The target is the DUF6594 domain-containing protein from Pleosporales.

Target sequence: MRNTASDIELRFHKLSGFPSLASFIASDRDRTTFVYKRFDELAARNLLYLQSELAELQSKQRGFDDDDLVADLATKQCARNYAEFMRAAKDAGNERQKERKALMLEIRQTMKDYREALMFESTMATMPAPSKSVLRAFQEEYYNRHDGDNEPFPTLGGSSAGVYDEIDDLVALRVLESPDRLTHFAHEHLAFLFPDRKRSRYGIAYASDRAIESFVA

Starting binder sequence: SEEMARARRRVIELAAEYDPDERELKYLSMLVSIMEWVDESPDSEEARKELLRKLRWASKRSPKLLEIFRIIAENPHPPMRDIFAQFLAEQ

Modelled complex:
């Protein structure tokens, strides 16, 4: 059907920004288009700040330990007996042990944040880049590039516009390990049996083999 | 945003008249989204620059879209009138 005003209005709801990009990402049956920016420099900055926060907290803890060397016996008992420490921290007049408890809790939370971030970055370091063919197809969609067109217009605006510029800045949640050997086999031996159909329903990783994918489906 | 709703409807009606292809429709949808951004944030220099950039970009790729933009520019939605005027001056 030719484009009526009603058809166009429905399509405008579906054709731009984050909704359109999310739909494109989700449409790939091979899940090779789950591609996102690494943000390695920003992640390193975050880890460095968490590391420095722990260094400052460690310095404060050392301060309490040093002060204990010249403190009374009740204060020294807080350093060796956790129950006495907690009881002293509940005492309205004992600001020192209240501050020590606050420091203990701040260390606990900051250490958790630091170690979680380390584990996430360790995982990120093992994740693959997208294949070159997947990235090219992704960039064609994202930058609205078509054959013979070198002027990009990104799907997202603002600071997000360039997030897909460089393959080294990206992770893929899934990469197909090799060329599609079943598609290659079908192309070489069975292609004469399958007419073209359903080409628009196959994944981005098979863009160059879309005709064969239609045949096999 | 009643005025913007009318501007959007005008774009849709012109698109129906000119029967653009899938790619051209995508470009119009992106343009309308940026027009809505300018309408909501008329003082945003980023939004205003993006609208002009999109007009230039799309018109280079489609004579149909260029003609649609010329028609819109004859009576543009007021917050973006200067942007359409600058675009036309460049053509």
């Amino acid at each position: 059907m030719r484009n009526t005003a009603s058809d166009i209005e429905l399509r405008f709801h579906k054709l731009s920004g984050f909704p359109s990009l999310a739909s494109f990402i989700a449409s790939d049956r091979d899940r090779t288009t789950f591609v996102y920016k690494r943000f390695d420099e920003l992640a390193a900055r975050n880890l460095l700040y968490l590391q420095s926060e722990l260094a400052e907290l460690q310095s404060k803890q050392r301060g309490f330990d040093d002060d204990d060397l010249v403190a009374d016996l009740a204060t020294k008992q807080c350093a060796r007996n956790y129950a006495e420490f907690m009881r002293a921290a509940k005492d309205a007049g004992n600001e020192r042990q209240k501050e020590r408890k606050a420091l203990m809790l701040e260390i606990r939370q900051t250490m958790k944040d630091y170690r979680e971030a380390l584990m996430f970055e360790s995982t990120m370091a093992t994740m693959p880049a997208p294949s070159k063919s997947v990235l090219r197809a992704f960039q064609e969609e994202y930058y609205n590039r078509h054959d013979g067109d070198n002027e990009p217009f990104p799907t997202l605006g603002g600071s997000s516009a360039g997030v897909y510029d460089e393959i080294d800045d990206l992770v893929a949640l899934r990469v197909l390990e090799s060329p599609d050997r079943l598609t290659h086999f079908a192309h070489e031996h069975l292609a004469f049996l399958f007419p073209d159909r359903k080409r628009s329903r196959y994944g981005i990783a098979y863009a160059s083999d879309r005709a064969i994918e239609s045949f096999v489906a | 945003s009643e005025e913007m709703a009318r501007a959007r409807r005008r774009v849709i009606e012109l698109a129906a008249e000119y029967d653009p292809d899938e790619r051209e429709l995508k470009y119009l949808s992106m343009l309308v989204s940026i027009m809505e951004w300018v309408d909501e944030s008329p003082d945003s220099e980023e939004a205003r620059k993006e609208l002009l950039r999109k007009l230039r970009w799309a018109s280079k790729r489609s004579p149909k879209l260029l003609e649609i933009f010329r028609i819109i520019a004859e009576n543009p939605h007021p917050p973006m009138r200067d942007i359409f005027a600058q675009f036309l001056a460049e053509q």

Nothing here has been tested in a laboratory: the structures are computed, and each effect is called from how favourably a structure prediction model rates the interface.

## Round 1: Ser29 and Lys49

Are alanine in place of Ser29, on the binder's helix 2, and glutamate in place of Lys49, on helix 3, together predicted to improve, impair or maintain binding?

The prediction is an improvement, so the double mutant becomes the parent. In the starting design, the Ser29 side chain hydrogen-bonds to the backbone of the target's Phe12 and also rests against that residue. Ala29 gives up the hydrogen bond but touches both Phe12 and Leu15 of the target. Residue 49 has no steady target contact before or after. A small apolar side chain plausibly suits this greasy patch, though the two mutations were not separated. Elsewhere the changes are mixed: binder Met30 gains target Ser16, while binder Arg53 loses its contacts with Pro152 and Phe153.

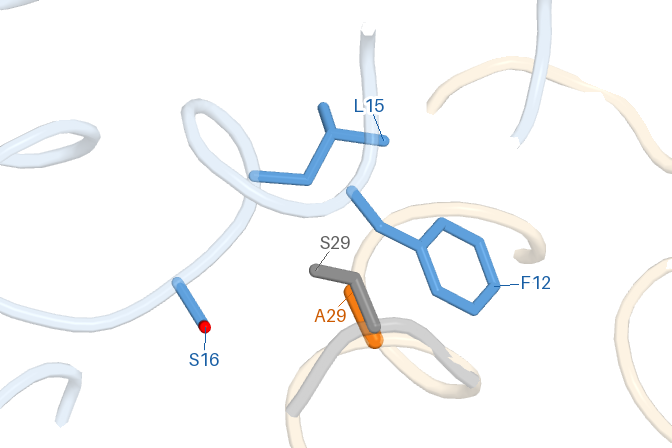
Alanine in place of Ser29, with the old side chain in gray, the new one in orange and the target's Phe12, Leu15 and Ser16 in blue. Here and below, any dashes link polar atoms that lie close in one sampled model; only those that persist from model to model count as bonds in the text.

## Round 2: Lys26

What is the predicted effect on complex formation of arginine in place of Lys26, on the binder's helix 2?

Complex formation is predicted to be about as favourable as before, and the parent stays as it was. Lys26 forms a salt bridge with the target's Glu141 and a hydrogen bond to its Asn144. Arg26 keeps both and adds a hydrogen bond to target Ser20. Both side chains are long and positively charged, which probably explains why one can stand in for the other. The extra hydrogen bond brings no clear predicted gain.

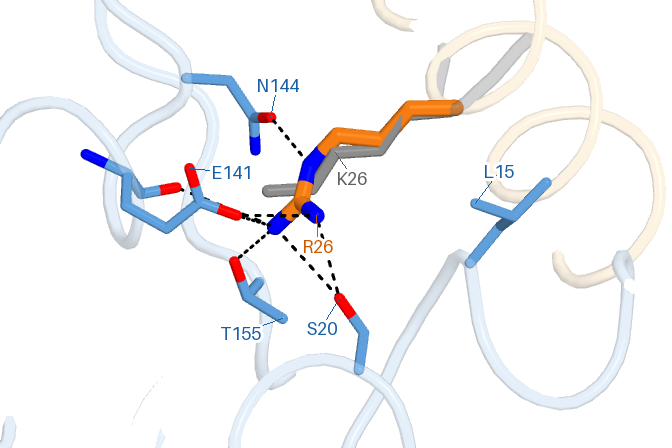
Arginine in place of Lys26, shown with the target's Leu15, Ser20, Glu141, Asn144 and Thr155.

## Round 3: Lys26 again

Is the variant with tyrosine in place of Lys26 predicted to bind more strongly or more weakly than the parent?

Much more weakly, by prediction, so the parent is kept. The model no longer places the binder reliably, which means any contacts of Tyr26 cannot be read. What can be said is what the parent had: a salt bridge to the target's Glu141 and a hydrogen bond to Asn144. Tyrosine is polar at its tip but carries no positive charge, so the loss of that charge pairing is a reasonable suspect.

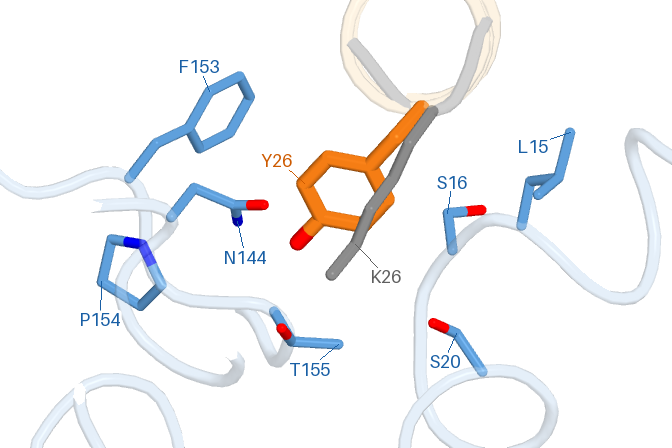
Tyrosine in place of Lys26, laid onto the earlier design's pose, near the target's Leu15, Ser16, Ser20, Asn144, Phe153, Pro154 and Thr155.

## Round 4: Lys54

Is asparagine in place of Lys54, on the binder's helix 3, predicted to improve, impair or maintain binding?

Binding is predicted to improve, and the mutation is carried into the parent. Lys54 lies against the target's Phe153, and so does Asn54. The contact survives, which suggests that a positive charge is not needed beside this aromatic ring. Nearby, binder Arg53 regains its contact with Phe153 and its hydrogen bond to the backbone of target Pro152, while binder Met30 loses target Ser16.

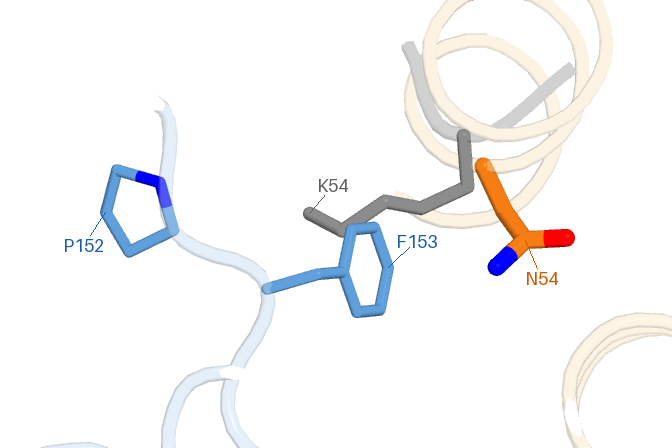
Asparagine in place of Lys54, shown with the target's Pro152 and Phe153.

## Round 5: Leu25 and Ala29

What is predicted for complex formation when phenylalanine takes the place of Leu25 and lysine the place of Ala29, both on the binder's helix 2?

Complex formation is predicted to be strongly disfavoured, and the parent is unchanged. In the parent, Leu25 sits among the target's Ile8, Phe12 and Leu15, and Ala29 touches the last two. With both mutations the predicted placement is unreliable, so the new contacts are unknown. The added bulk at 25, the charge brought to an apolar patch at 29, or both could be at fault; this pair cannot say which.

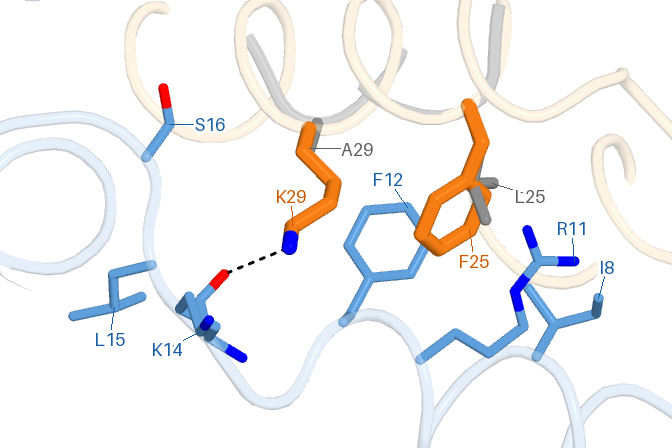
Lysine in place of Ala29 and phenylalanine in place of Leu25, shown with the target's Ile8, Arg11, Phe12, Lys14, Leu15 and Ser16.

## Round 6: Glu22 and Glu50

Glutamine replaces Glu22 on the binder's helix 2, and tryptophan replaces Glu50 on helix 3. Is the predicted binding stronger or weaker?

Far weaker, according to the model, and the parent stays. Glu22 forms a salt bridge with the target's Arg11; Gln22 still hydrogen-bonds to it, but without a charge of its own. Glu50 rests on target Phe153, whereas Trp50 spreads over Phe153, Pro154 and Ala161. Binder Ser33 also loses its hydrogen bond to target Ser16. The weakened charge pairing at 22 may contribute, but the two mutations are not separated. The wider set of contacts at 50 does not rescue the pair.

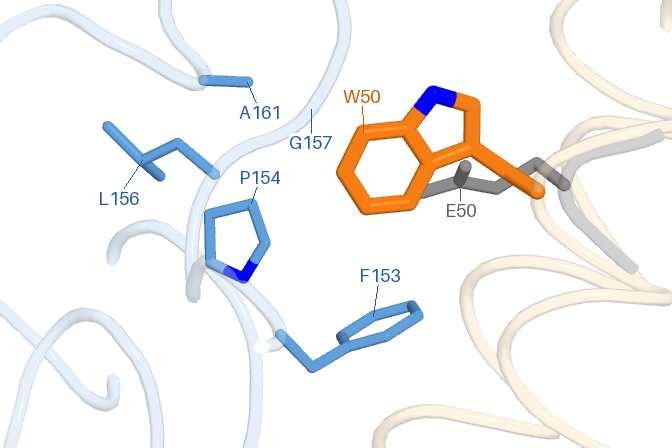
Tryptophan in place of Glu50, shown with the target's Phe153, Pro154, Leu156, Gly157 and Ala161.

## Round 7: Pro20

Is alanine in place of Pro20, in the loop between the binder's first two helices, predicted to improve, impair or maintain binding?

An improvement in binding is predicted, so Ala20 joins the parent. The contacts do not explain why. Both proline and alanine make only marginal contact with the target's Asn3. Elsewhere the model even shows losses: binder Leu25 no longer reaches target Phe12 and Leu15, and binder Arg53 drops its hydrogen bond to the backbone of Pro152.

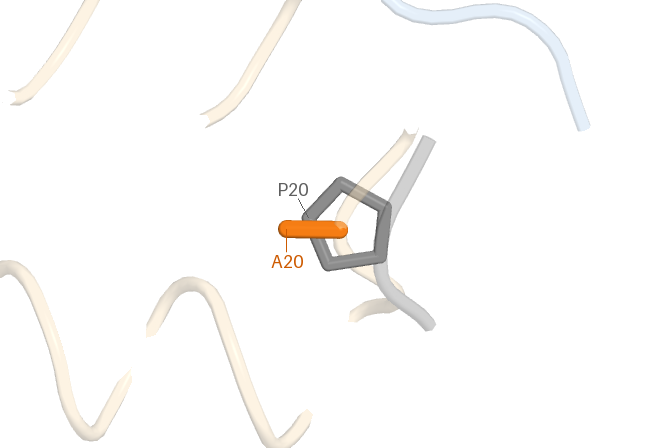
Alanine in place of Pro20, with no target residue close enough to be drawn.

## Round 8: Arg8 and Leu25

How is complex formation predicted to respond to lysine in place of Arg8, on the binder's helix 1, together with isoleucine in place of Leu25, on helix 2?

It is predicted to be strongly disfavoured, and the parent remains. Arg8 forms a salt bridge with the target's Glu9. Lys8 instead lies against Phe12 and hydrogen-bonds to its backbone. Leu25 touches target Ile8, while Ile25 touches Asn3, Ile8 and Arg11. Binder Ser33 loses its hydrogen bond to target Ser16. Losing the pairing with Glu9 may matter more than the contacts gained, but the effect cannot be assigned to either mutation.

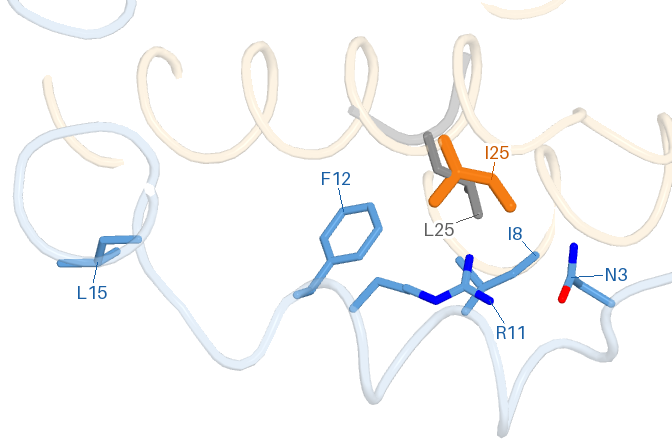
Isoleucine in place of Leu25, shown with the target's Asn3, Ile8, Arg11, Phe12 and Leu15.

## Round 9: Val11

With isoleucine in place of Val11, on the binder's helix 1, is predicted binding stronger or weaker?

Neither; the two are predicted to be about equal, and the parent keeps Val11. Valine only grazes the target's Phe12, and isoleucine makes no steady contact at all. Binder Lys60 gains a salt bridge with target Glu151. A small change between two apolar side chains at the margin of the interface would be expected to matter little.

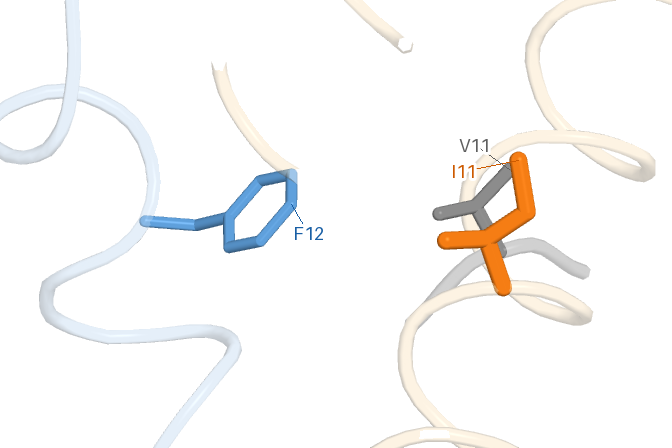
Isoleucine in place of Val11, shown with the target's Phe12.

## Round 10: Ile12, Ala16, Glu50 and Trp57

Four mutations arrive together: lysine in place of Ile12 and serine in place of Ala16 on the binder's helix 1, and lysine in place of Glu50 and phenylalanine in place of Trp57 on helix 3. Are they predicted to improve, impair or maintain binding?

They are predicted to impair it severely, and none is carried forward. The parent's Ile12 nestles among the target's Ala5, Ile8, Glu9 and Phe12, and Ala16 touches Thr4 and Ala5. Glu50 meets Phe153. Trp57 contacts Asn144, Glu151 and Phe153, and hydrogen-bonds to the backbone of Glu151. The variant has no dependable predicted placement. A charge at 12 looks poorly suited to apolar neighbours, and phenylalanine cannot replace tryptophan's hydrogen bond, but the group hides each mutation's share.

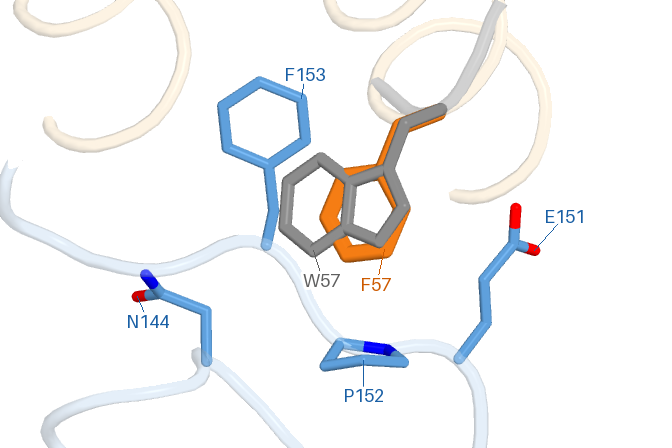
Phenylalanine in place of Trp57, laid onto the earlier design's pose, with the target's Asn144, Glu151, Pro152 and Phe153.

## Round 11: Ile12 alone

What is predicted for complex formation with asparagine in place of Ile12?

Complex formation is predicted to be strongly disfavoured, so Ile12 stays in the parent. This time the mutation is alone, and the predicted loss belongs to it. Ile12 touches the target's Ala5, Ile8, Glu9 and Phe12; with Asn12, the model cannot settle on a placement. The likely reason is that a polar side chain replaces an apolar one against a largely apolar surface.

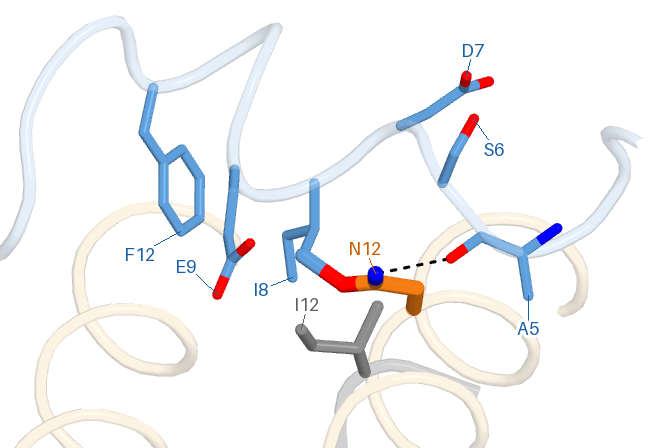
Asparagine in place of Ile12, shown with the target's Ala5, Ser6, Asp7, Ile8, Glu9 and Phe12.

## Round 12: Arg8, Lys26, Ala29 and Arg61

Lysine replaces Arg8 on helix 1, alanine replaces Lys26 and glutamine replaces Ala29 on helix 2, and leucine replaces Arg61 on helix 3 of the binder. Is the predicted binding stronger or weaker?

Much weaker, by prediction, and the parent is retained. Its Arg8 pairs with the target's Glu9, Lys26 with Glu141, and Arg61 with both Asp149 and Glu151. Ala29 sits against Phe12 and Leu15. The variant's placement is too uncertain to read new contacts. Removing positive charges at 26 and 61, opposite acidic target residues, is a plausible cause, though no single mutation can be blamed.

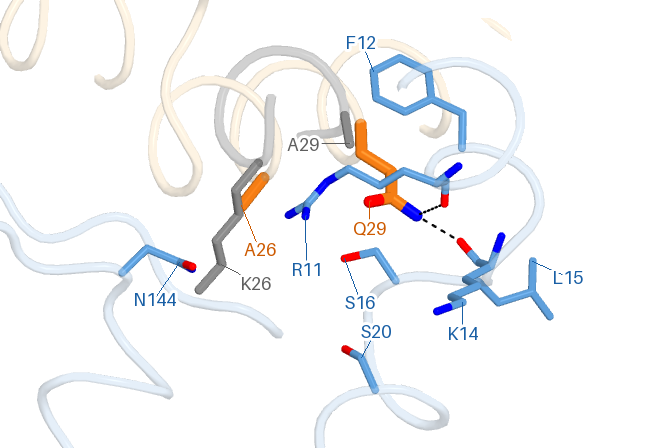
Glutamine in place of Ala29 and alanine in place of Lys26, shown with the target's Arg11, Phe12, Lys14, Leu15, Ser16, Ser20 and Asn144.

## Round 13: Val32

Is phenylalanine in place of Val32, on the binder's helix 2, predicted to improve, impair or maintain binding?

Binding is predicted to hold about steady, and the parent keeps Val32. Both side chains rest against the target's Phe12. The site apparently accepts a larger, aromatic side chain, but the extra size alone earns no clear predicted advantage.

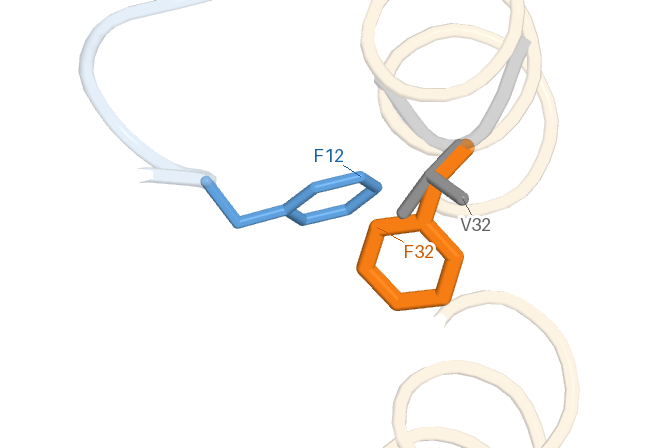
Phenylalanine in place of Val32, shown with the target's Phe12.

## Round 14: Leu28

How does glutamine in place of Leu28, on the binder's helix 2, affect predicted complex formation?

Complex formation is predicted to be strongly disfavoured, and Leu28 remains in the parent. Leucine lies against the target's Phe12; with glutamine, the predicted arrangement becomes unreliable. Putting a polar side chain where an apolar one met an aromatic ring is the probable problem.

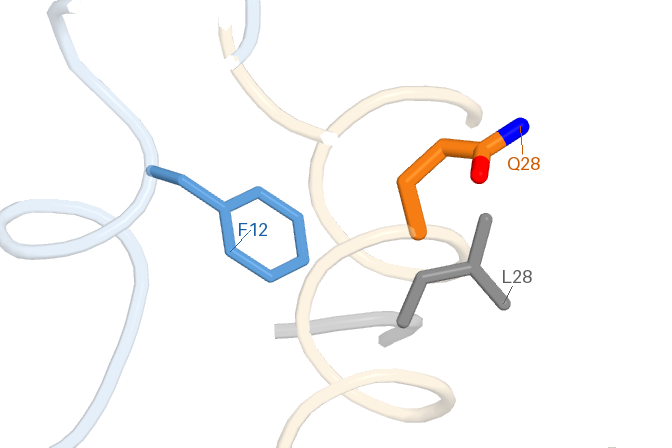
Glutamine in place of Leu28, laid onto the earlier design's pose, with the target's Phe12.

## Round 15: Ala16, Asp19, Lys26 and Ile34

Leucine replaces Ala16 on helix 1, glycine replaces Asp19 in the following loop, and glycine replaces Lys26 and leucine replaces Ile34 on helix 2 of the binder. Is binding predicted to be stronger or weaker?

Far weaker, on the model's estimate, and the parent is unchanged. Its Ala16 touches the target's Thr4 and Ala5, Asp19 lightly meets Arg2 and Asn3, Lys26 engages Glu141 and Asn144, and Ile34 rests on Phe153. No reliable placement emerges for the variant. Glycine at 26 removes the side chain that pairs with Glu141, a likely contributor, but the other three mutations may matter too.

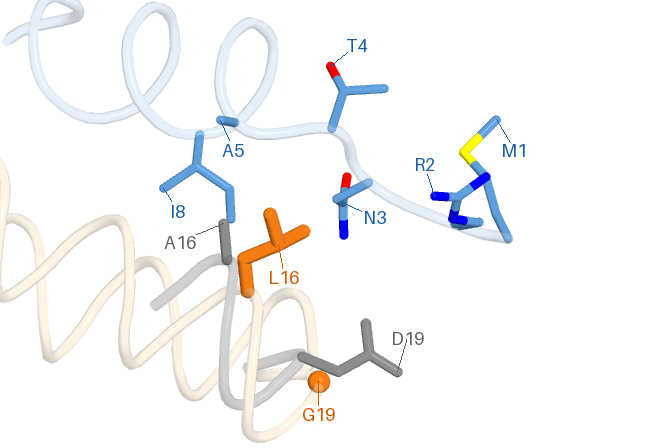
Leucine in place of Ala16 and glycine in place of Asp19, shown with the target's Met1, Arg2, Asn3, Thr4, Ala5 and Ile8.

## Round 16: Arg10, Asn54, Ile71 and Leu88

Glutamine replaces Arg10, leucine replaces Asn54, arginine replaces Ile71 and isoleucine replaces Leu88, on the binder's helices 1, 3, 4 and 5. Are they predicted to improve, impair or maintain binding?

Together they are predicted to maintain it, and the parent stays. Only residue 54 meets the target, and both asparagine and leucine touch Phe153. The other three positions lack steady target contacts before and after, which fits the small net effect. Contact with target Asn144 shifts slightly, with binder Lys26 gaining some and Met30 losing its own.

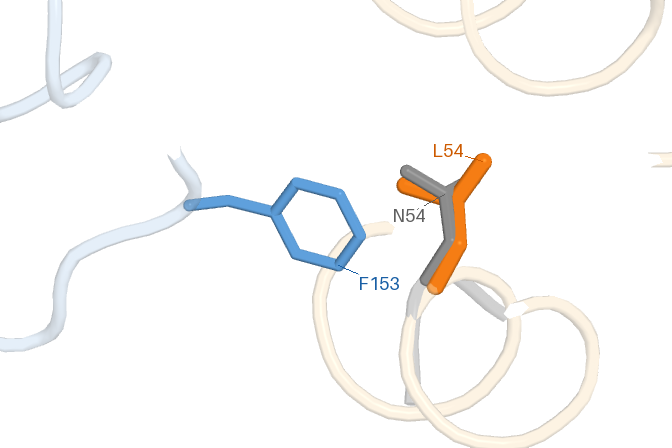
Leucine in place of Asn54, shown with the target's Phe153.

## Round 17: Asp21, Val32, Glu40 and Asn54

What is predicted for complex formation when asparagine replaces Asp21 in the loop, phenylalanine replaces Val32 and alanine replaces Glu40 on helix 2, and phenylalanine replaces Asn54 on helix 3 of the binder?

Complex formation is predicted to be favoured over the parent, and all four mutations are adopted. Phe32 still lies on the target's Phe12, and Phe54 still lies on Phe153. Residues 21 and 40 have no steady target contact either way. Binder Arg8 and Val11 now also touch Phe12, and the backbone of Ala16 hydrogen-bonds to target Arg2. Aromatic side chains facing aromatic target residues may help, but phenylalanine at 32 was about neutral alone, and the share of each mutation here is unknown.

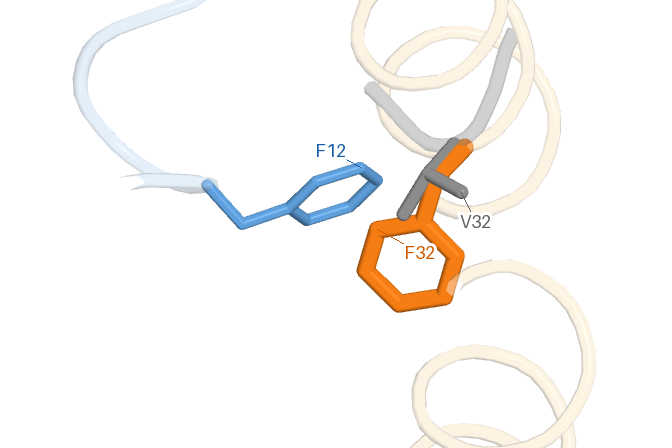
Phenylalanine in place of Val32, shown with the target's Phe12.

## What this target wants from a binder

The variant from round 17 is the overall best, and it is predicted to be far better than the starting design.

Final binder sequence: SEEMARARRRVIELAAEYDANERELKYLAMLFSIMEWVDASPDSEEAREELLRFLRWASKRSPKLLEIFRIIAENPHPPMRDIFAQFLAEQ

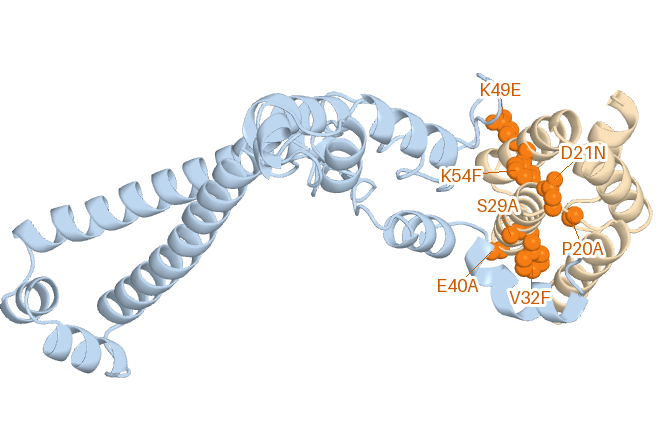
The whole final complex, with the target in pale blue, the binder in pale orange and the side chains that differ from the start as orange spheres.

The predictions favor an apolar face on binder helices 1 and 2 against the target's Ala5, Ile8, Phe12 and Leu15. Ile12 and Leu28 have the clearest support, since a polar replacement at either one is predicted to be costly by itself. Leucine at 25 and small alanines at 16 and 29 also look worth keeping, though their failed replacements all came in groups.

Around this face, charge matters. Position 26 favors a long, positive side chain facing target Glu141: lysine and arginine are predicted to do about equally well, while tyrosine alone is predicted to do far worse. Arg8 opposite Glu9, Glu22 opposite Arg11, and Arg61 opposite Asp149 and Glu151 are sensible to preserve, with less certainty because their changes were never isolated.

Target Phe153 is met by Ile34, Trp57 and residue 54, among others. Position 54 looks tolerant: asparagine is predicted to be better than lysine, and leucine and phenylalanine appear in groups predicted to hold or gain. Trp57 is best left alone, on tentative evidence. Position 32 accepts valine or phenylalanine against Phe12.

The main things to avoid, on these predictions, are polar side chains at 12 and 28 and the loss of positive charge at 26. More contact is not a goal in itself: some variants gain contacts and are still predicted to bind far worse, while alanine at 20 is predicted to help without any contact to explain it.